User: The target is a DUF2173 family protein from a hydrothermal vent metagenome, possibly just one domain: MSVYSAIARLPGVLAAGEYSYRGDRYSYDGDMTDEMAKMASIMCRSTSLTVHMQVNMMKSLGTDCGCSPSRGWVVNGADYTVCVIGNNFCFLNNGESSLNQVMSMLLEHVDDKNDEKI

The starting binder is a nanobody, numbered sequentially along its chain: QVQLQESGGGLVEAGGSLRLSCLGSGLIDEFNYMGWFRQAPGKEREFVASIRSSRGRTNYADSVKGRFTISRDNAKNTVYLQMSSLKPEDTAVYYCAGSELYRARVWGQGTQVTVSS

Structure prediction before any mutation:
């Protein structure tokens, strides 16, 4: 079972998925249509590329902030949280879901797999 | 778009039972998740129970597990919270909520539940 399918089964997780680093494929589980998943994959990948560039810019300023390489990002909204670690994304209901649990599972997955995935 | 309205709140003695209803103004099957939250005076709103539309999975806060049952009746466009073995600490305003990806969560107006000791 994929990590995003395991995440999608956790309490409060609306949906979870994975985008390819080339941007040509995506997979998902949970309460999404294919159109929604395609949109999520494009948006999440675009944001991850921006975060990566920002972290690299900080590193090139001659300071080791401890941010490189970037592991992912989180947007915590009023009702929902979007969490991306590596190339895995998920959408969480605030108040029900555990962001700490989701992040721990995703980080463990990335650490157990190939480091070439960002 | 869809509006939610709670009903069934009231005053009940400890150990008693109460059934809350959440009626949608439009089809609630548009929501992937429906749930109940509660807020006591001076406290943050907390999760109580949820039901997932696609597979009927339910989830409960530890504080209510075994005492509360969430259910969904799509024919009546209604979600229910059956509460039993009520305790004074269950006293709160109970809110129904509906969730759908890419749309803001929809909240009901709330219904007061008061459990007397």
């Amino acid at each position: 079972m994929s990590v995003y399918s395991a995440i999608a089964r956790l309490p409060g997780v609306l949906a979870a998925g994975e985008y390819s680093y080339r941007g040509d494929r995506y997979s998902y589980d949970g309460d999404m249509t294919d159109e929604m998943a395609k949109m999520a994959s494009i948006m999440c990948r675009s944001t991850s590329l921006t975060v990566h560039m920002q972290v690299n810019m900080m590193k090139s300023l001659g300071t080791d902030c401890g941010c490189s390489p970037s592991r992912g990002w989180v947007v915590n909204g009023a009702d929902y949280t979007v969490c991306v670690i590596g190339n895995n994304f998920c959408f969480l209901n605030n108040g029900e879901s555990s962001l700490n649990q989701v992040m721990s599972m995703l980080l463990e997955h990335v650490d157990d797999k190939n480091d070439e995935k960002i | 778009q869809v509006q939610l309205q709670e009903s069934g709140g009231g005053l009940v003695e400890a150990g008693g039972s109460l059934r809350l209803s959440c009626l949608g103004s439009g089809l609630i099957d548009e929501f992937n998740y429906m749930g109940w939250f509660r807020q006591a005076p001076g406290k943050e709103r907390e999760f109580v129970a949820s039901i997932r539309s696609s597979r009927g999975r339910t989830n409960y806060a530890d504080s209510v597990k075994g005492r509360f049952t969430i259910s969904r009746d799509n024919a009546k466009n209604t979600v229910y919270l059956q509460m039993s073995s009520l305790k004074p600490e269950d006293t709160a305003v109970y809110y129904c909520a509906g969730s759908e990806l890419y749309r803001a969560r929809v909240w009901g107006q709330g219904t007061q539940v008061t459990v007397s000791s």

Where does it sit?

Model: It covers target strand residues L14, Y80, F91 and N93, helix residue M36, and loops bearing M32 and the acidic D31, D79 and E96. All structures and outcomes here are computed predictions, with no experiment behind them.

User: What do F31I and N32T in CDR1 do, together with E100A in CDR3?

Model: Predicted affinity rises, so this candidate becomes the baseline. Position 31 makes no steady contact, T32 rests against target D31 as asparagine did, and A100 only grazes the target. Binder Y33 gains a hydrogen bond to target E96. Shedding a negative charge near an acidic surface may help, but no change is tested alone.

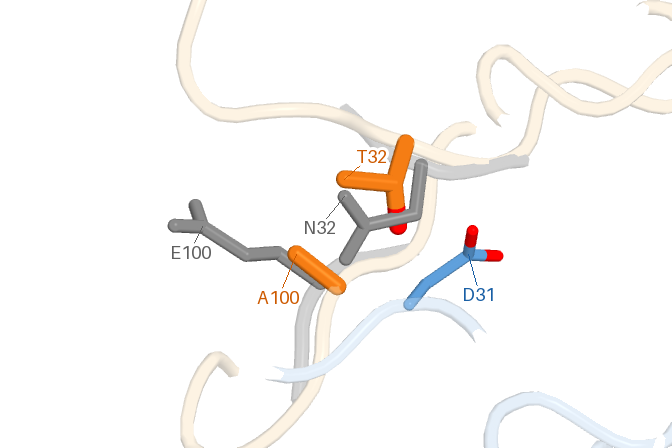
N32T and E100A with target D31, showing old side chains in gray, new ones in orange and target residues in blue. Dashes in these pictures mark polar contacts in a single prediction; the text follows the consensus of the predictions, so the two can differ.

User: What about R52H and S54I in CDR2, with R105S in CDR3?

Model: The calculation strongly disfavors them and finds no reliable binding arrangement. In the baseline, binder R52 and S54 engage target D31, while R105 hydrogen-bonds to target D79, N93 and N94. Shorter replacements for the arginines probably cannot reach those partners.

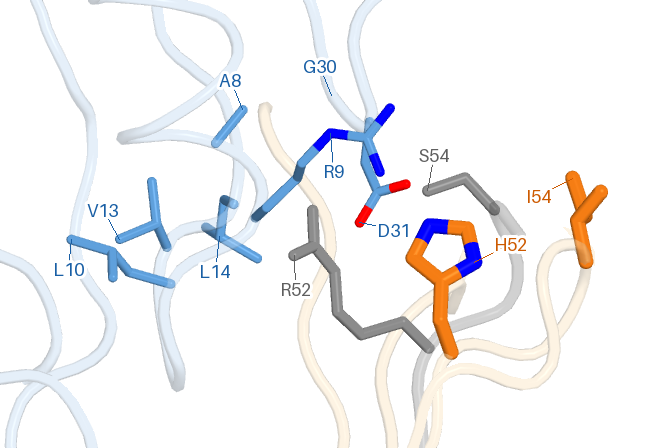
R52H and S54I overlaid on the baseline pose, near target V13 and D31.

User: And T32L, R103G and R105F?

Model: Predicted affinity falls sharply, and placement becomes uncertain. Phenylalanine lacks the side-chain donors of binder R105. Binder R103 holds target Y80 through its backbone, which glycine might make too flexible.

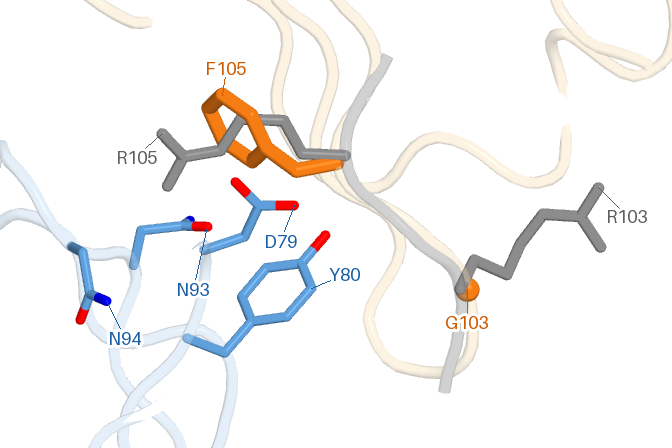
R105F and R103G overlaid on the baseline pose, near target D79, Y80 and N93.

User: How does Y33R in CDR1 fare?

Model: The predicted effect is positive, and R33 is carried forward. Tyrosine packed on target L14 and hydrogen-bonded to E96. Arginine keeps the L14 contact, bonds to the target's V13 backbone and forms salt bridges with D31 and E96. Pairing with both acids plausibly outweighs the backbone bonds that binder R52 and R105 give up.

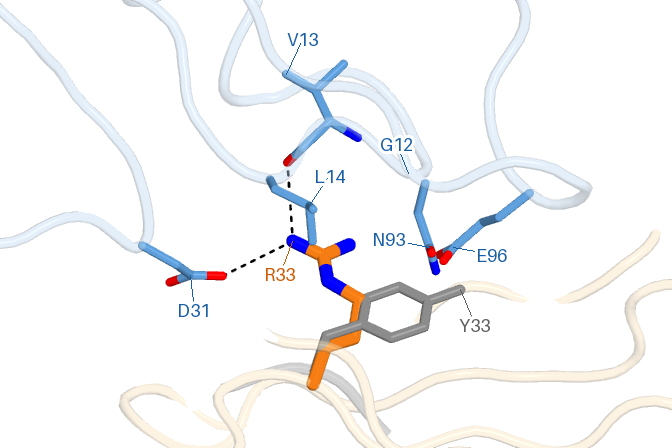
Y33R among target V13, L14, D31 and E96.

User: What happens with S54D, plus L101P and Y102A in CDR3?

Model: The predicted effect is strongly negative, with no dependable pose. Binder L101 and Y102 cover the target's hydrophobic M32, M36 and F91. Proline and alanine would cover less, and proline may also distort the loop.

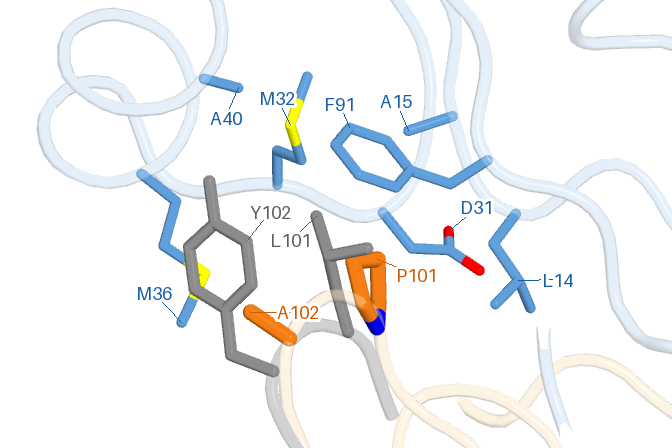
L101P and Y102A beside target M32, M36 and F91.

User: Suppose the changes are R33I, L101F and Y102D?

Model: Predicted affinity falls. F101 reaches more of the hydrophobic patch, adding target L14 and M36, but I33 cannot form salt bridges and D102 scarcely meets M36. Those losses could mask any benefit from phenylalanine.

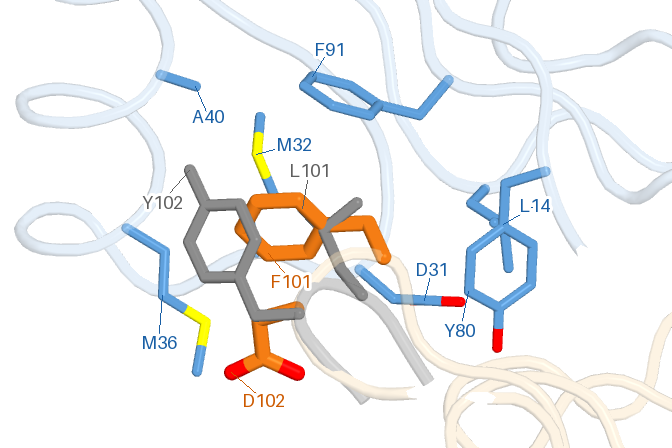
L101F and Y102D near target L14, M32, M36 and F91.

User: How about R52F, A104P and R105M?

Model: This candidate is heavily disfavored by the calculation. F52 merely leans on target D31, and binder R33 also loses its salt bridge there. M105 keeps a backbone bond to target D79 but cannot hydrogen-bond to N93 and N94 as arginine does. Position 104 stays peripheral.

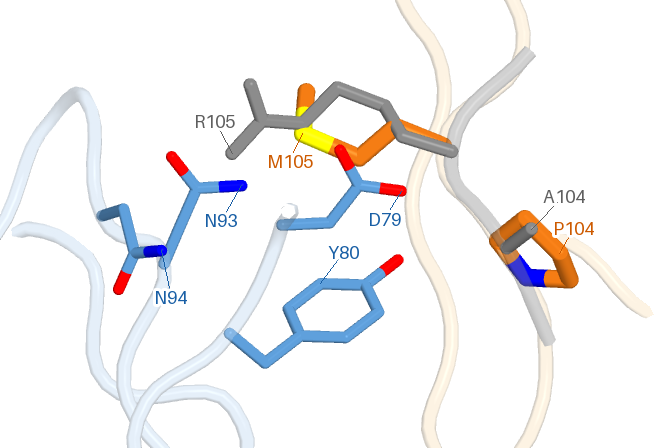
R105M and A104P near target D79, Y80, N93 and N94.

User: What of R33K, R57P and A104N?

Model: Predicted affinity falls steeply, and no convincing pose emerges. Lysine keeps the charge but may not span target D31 and E96 like arginine's broad tip. Binder positions 57 and 104 have little contact to lose, though proline could bend CDR2.

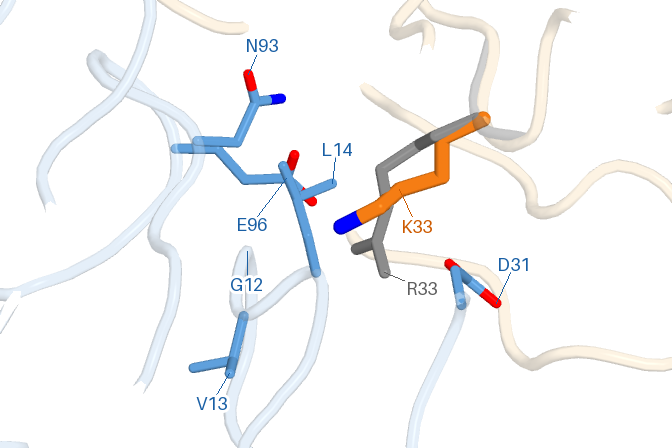
R33K overlaid on the baseline pose, near target D31 and E96.

User: And S54A, L101I and Y102F?

Model: The calculation favors them, making this the new baseline. I101 retains leucine's contacts with target M32 and F91 and adds L14, A15 and M36. F102 still packs on target M36 and F91, without tyrosine's hydrogen bond to the M36 backbone. Position 54 remains out of steady contact. A closer hydrophobic fit is the likely explanation, though the credit cannot be divided.

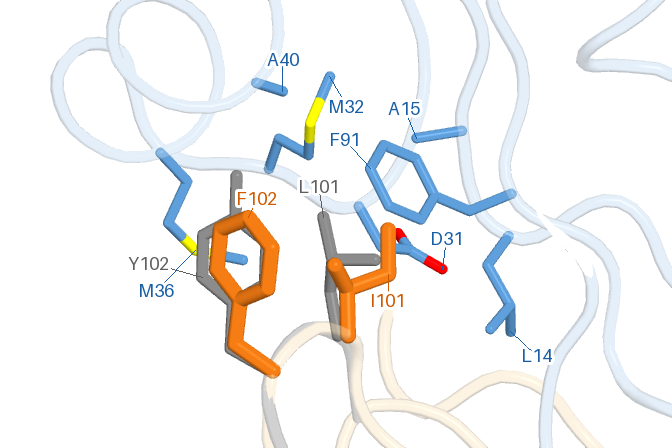
L101I and Y102F against target L14, A15, M32, M36 and F91.

User: What do R52Y, A104W and R105I give?

Model: They have a large negative predicted effect, leaving the binder without a trustworthy position. Tyrosine cannot supply the salt bridge to target D31, isoleucine lacks arginine's donors for target N93 and N94, and tryptophan may crowd CDR3.

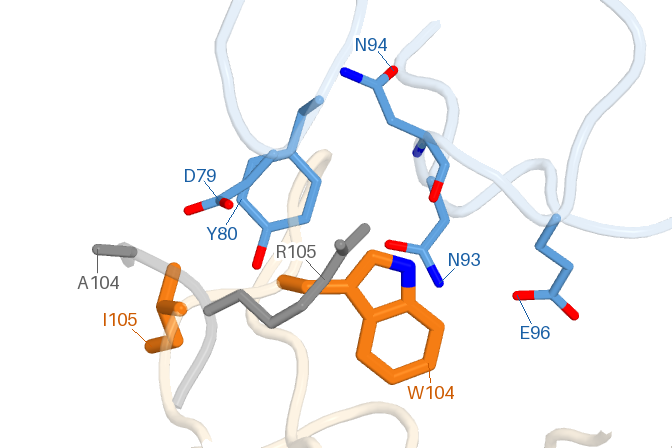
R105I and A104W overlaid on the baseline pose, near target D79, Y80 and N93.

User: What does A100W do alone?

Model: Predicted affinity falls markedly. The backbone bond to target Y80 survives, while binder F47 leaves target G95 and binder R57 approaches the like-charged target R9. The bulky ring may shift the whole nanobody, although the contacts explain the size of the drop poorly.

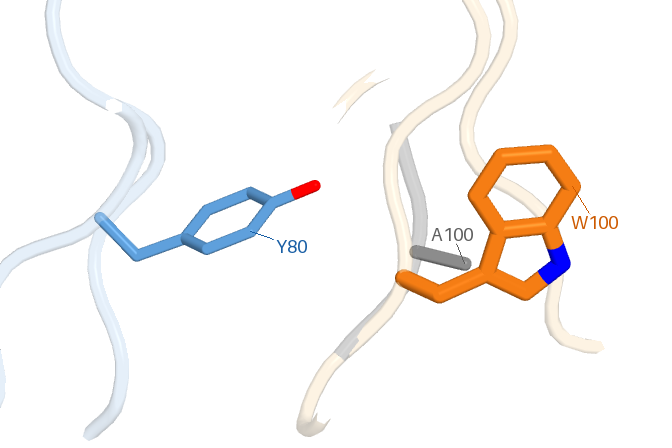
A100W beside target Y80.

User: And N59D in CDR2?

Model: It is strongly disfavored by the calculation, which yields no secure pose. Binder N59 packs on target P11 and hydrogen-bonds to E96. Aspartate has nearly the same shape but replaces a donor with a negative charge, which probably repels that glutamate.

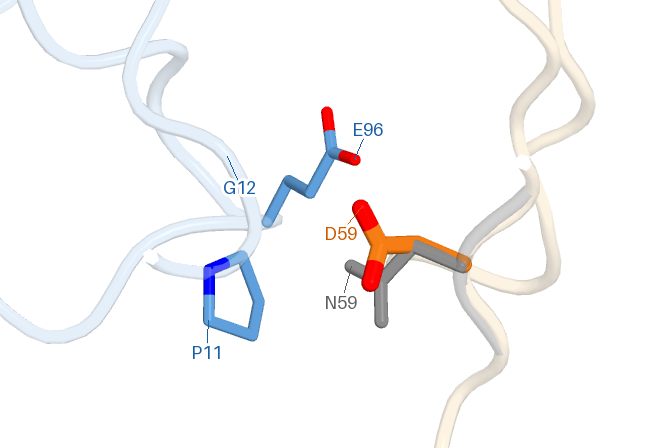
N59D overlaid on the baseline pose, near target P11 and E96.

User: What about R105N?

Model: The predicted effect is sharply negative. Asparagine stays against target D79 but loses the bonds to N93 and N94, while binder S99 and A100 let go of target Y80. Arginine's reach appears to brace much of CDR3.

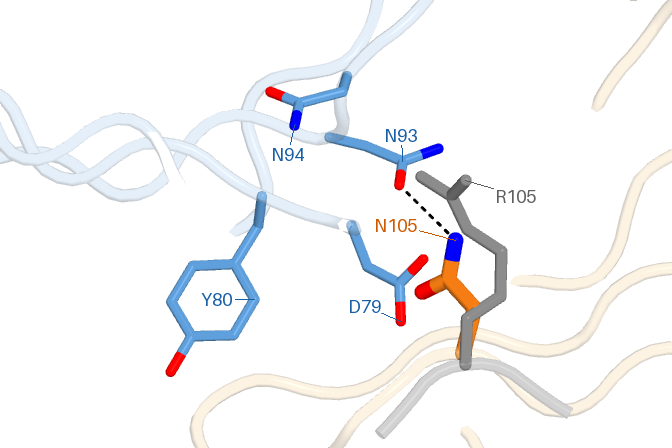
R105N near target D79, Y80, N93 and N94.

User: How do S50Y, N59H and F102L fare?

Model: Predicted affinity falls a long way, and the pose is unresolved. Binder S50 and N59 both hydrogen-bond to target E96, where larger rings may not fit. Leucine also removes the aromatic face lying against target M36 and F91.

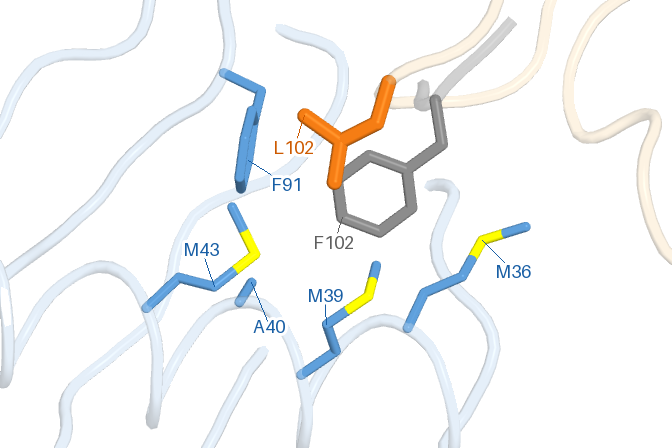
F102L near target M36 and F91.

User: And R57T, S99N and R105K?

Model: The calculation disfavors these by a wide margin. N99 loses serine's bond to target N93. K105 reaches N93 but drops the bonds to target D79 and N94, suggesting that charge alone is insufficient. Position 57 gives up only a glancing contact.

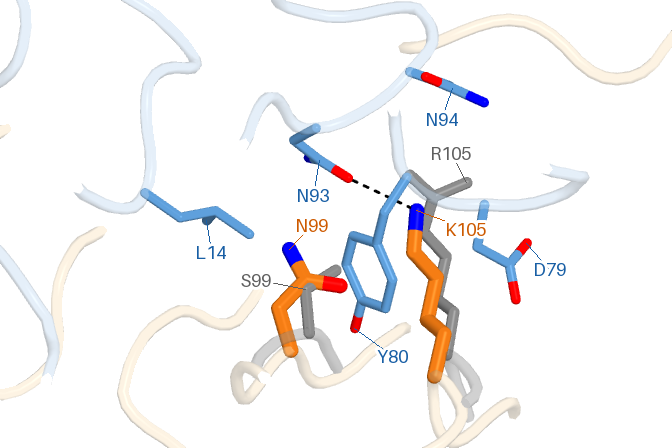
R105K and S99N near target D79, Y80, N93 and N94.

User: What happens with R33Y, I101L and R105K?

Model: Predicted affinity falls substantially. Y33 forfeits the salt bridges to target D31 and E96, L101 withdraws from target L14, A15 and M36, and K105 again misses target N94. Each loss could contribute.

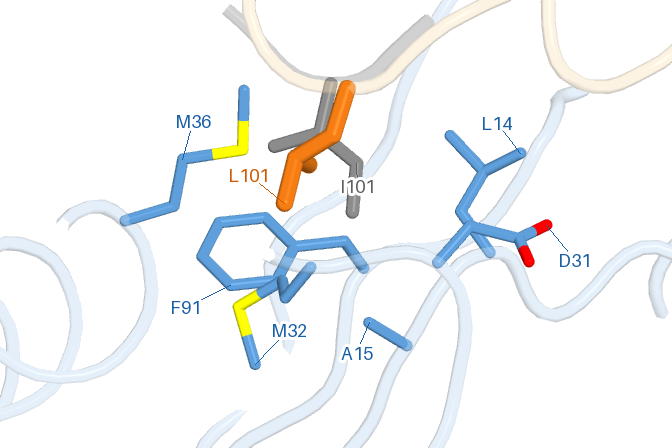
I101L near target L14, A15, M32, M36 and F91.

User: What about R52Q, F102Y and R103E?

Model: The predicted effect is negative. Y102 gains bonds to the target's M36 and A40 backbone, but Q52 turns the salt bridge with target D31 into a neutral hydrogen bond. E103 keeps its backbone bond to target Y80. Making the binder less positive at these positions may suit the acidic site poorly.

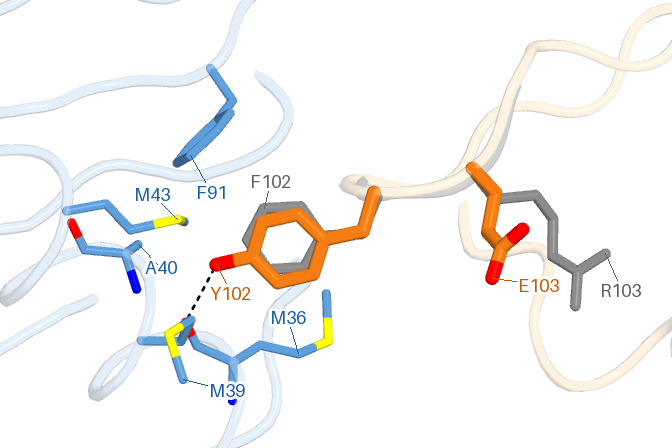
F102Y and R103E, with target M36, A40, M43 and F91.

User: And R55D, R57S and A104P?

Model: Predicted affinity rises, and the baseline takes all three. Neither D55 nor S57 makes steady contact, and P104 only brushes target D79 and Y80, as alanine did. The contacts do not explain the gain. Less repulsion from target R9 or a stiffer CDR3 are possibilities.

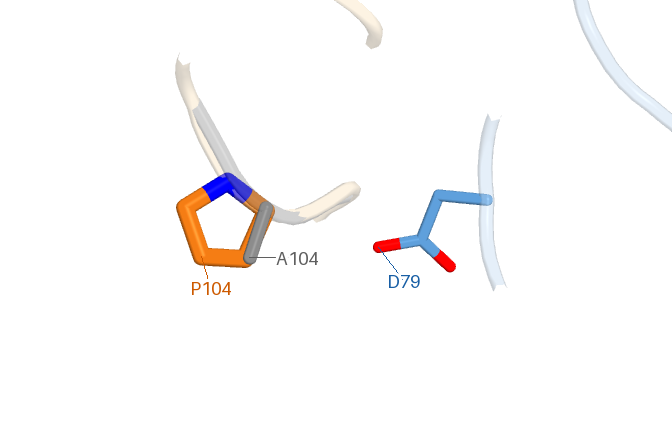
A104P near target D79.

User: What do R52L, F102I and R105F do?

Model: They are strongly disfavored by the calculation, with no credible pose. The changes remove the arginines facing target D31 and D79, along with the ring against target M36 and F91. Hydrophobic side chains seem poor substitutes at the polar sites.

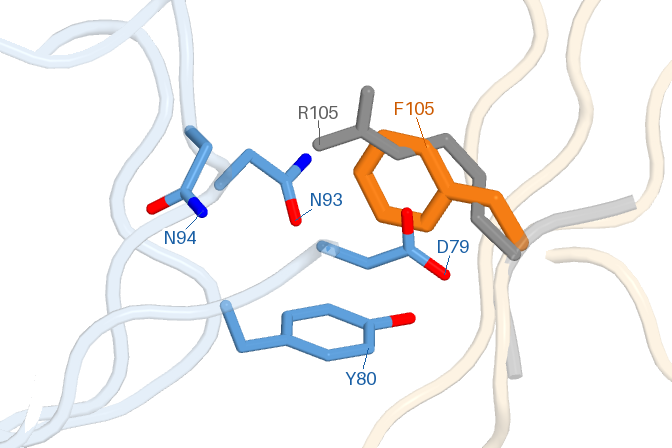
R105F overlaid on the baseline pose, near target D79, Y80, N93 and N94.

User: Which design comes out best overall?

Model: The one combining F31I, N32T, Y33R, S54A, R55D, R57S, E100A, L101I, Y102F and A104P. Its interface is confidently modelled, and its predicted affinity is far above the start: QVQLQESGGGLVEAGGSLRLSCLGSGLIDEITRMGWFRQAPGKEREFVASIRSADGSTNYADSVKGRFTISRDNAKNTVYLQMSSLKPEDTAVYYCAGSAIFRPRVWGQGTQVTVSS

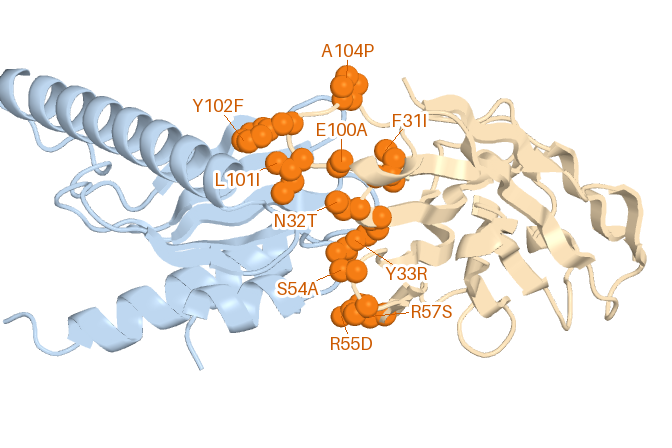
The final complex, with the target pale blue, the binder pale orange and side chains that differ from the start as orange spheres.

User: So what does this target want from a binder?

Model: The predictions favor hydrophobic packing flanked by well-placed hydrogen-bond donors. Binder I101 and an aromatic residue at 102 cover target L14, M32, M36 and F91. Arginine at binder 33 links target D31 and E96, and arginine at 105 holds target D79, N93 and N94. Single changes support both. Binder R52 also pairs with target D31, though it is only ever replaced alongside other changes.

Small, neutral donors at binder 50 and 59 suit target E96, as binder S99 suits target N93, and position 100 does best kept small. The predictions argue against an acid at 59, tryptophan at 100 and any tested substitute for R105. Positive charge seems useful where it has a definite partner, since the peripheral arginines at 55 and 57 are absent from the best design.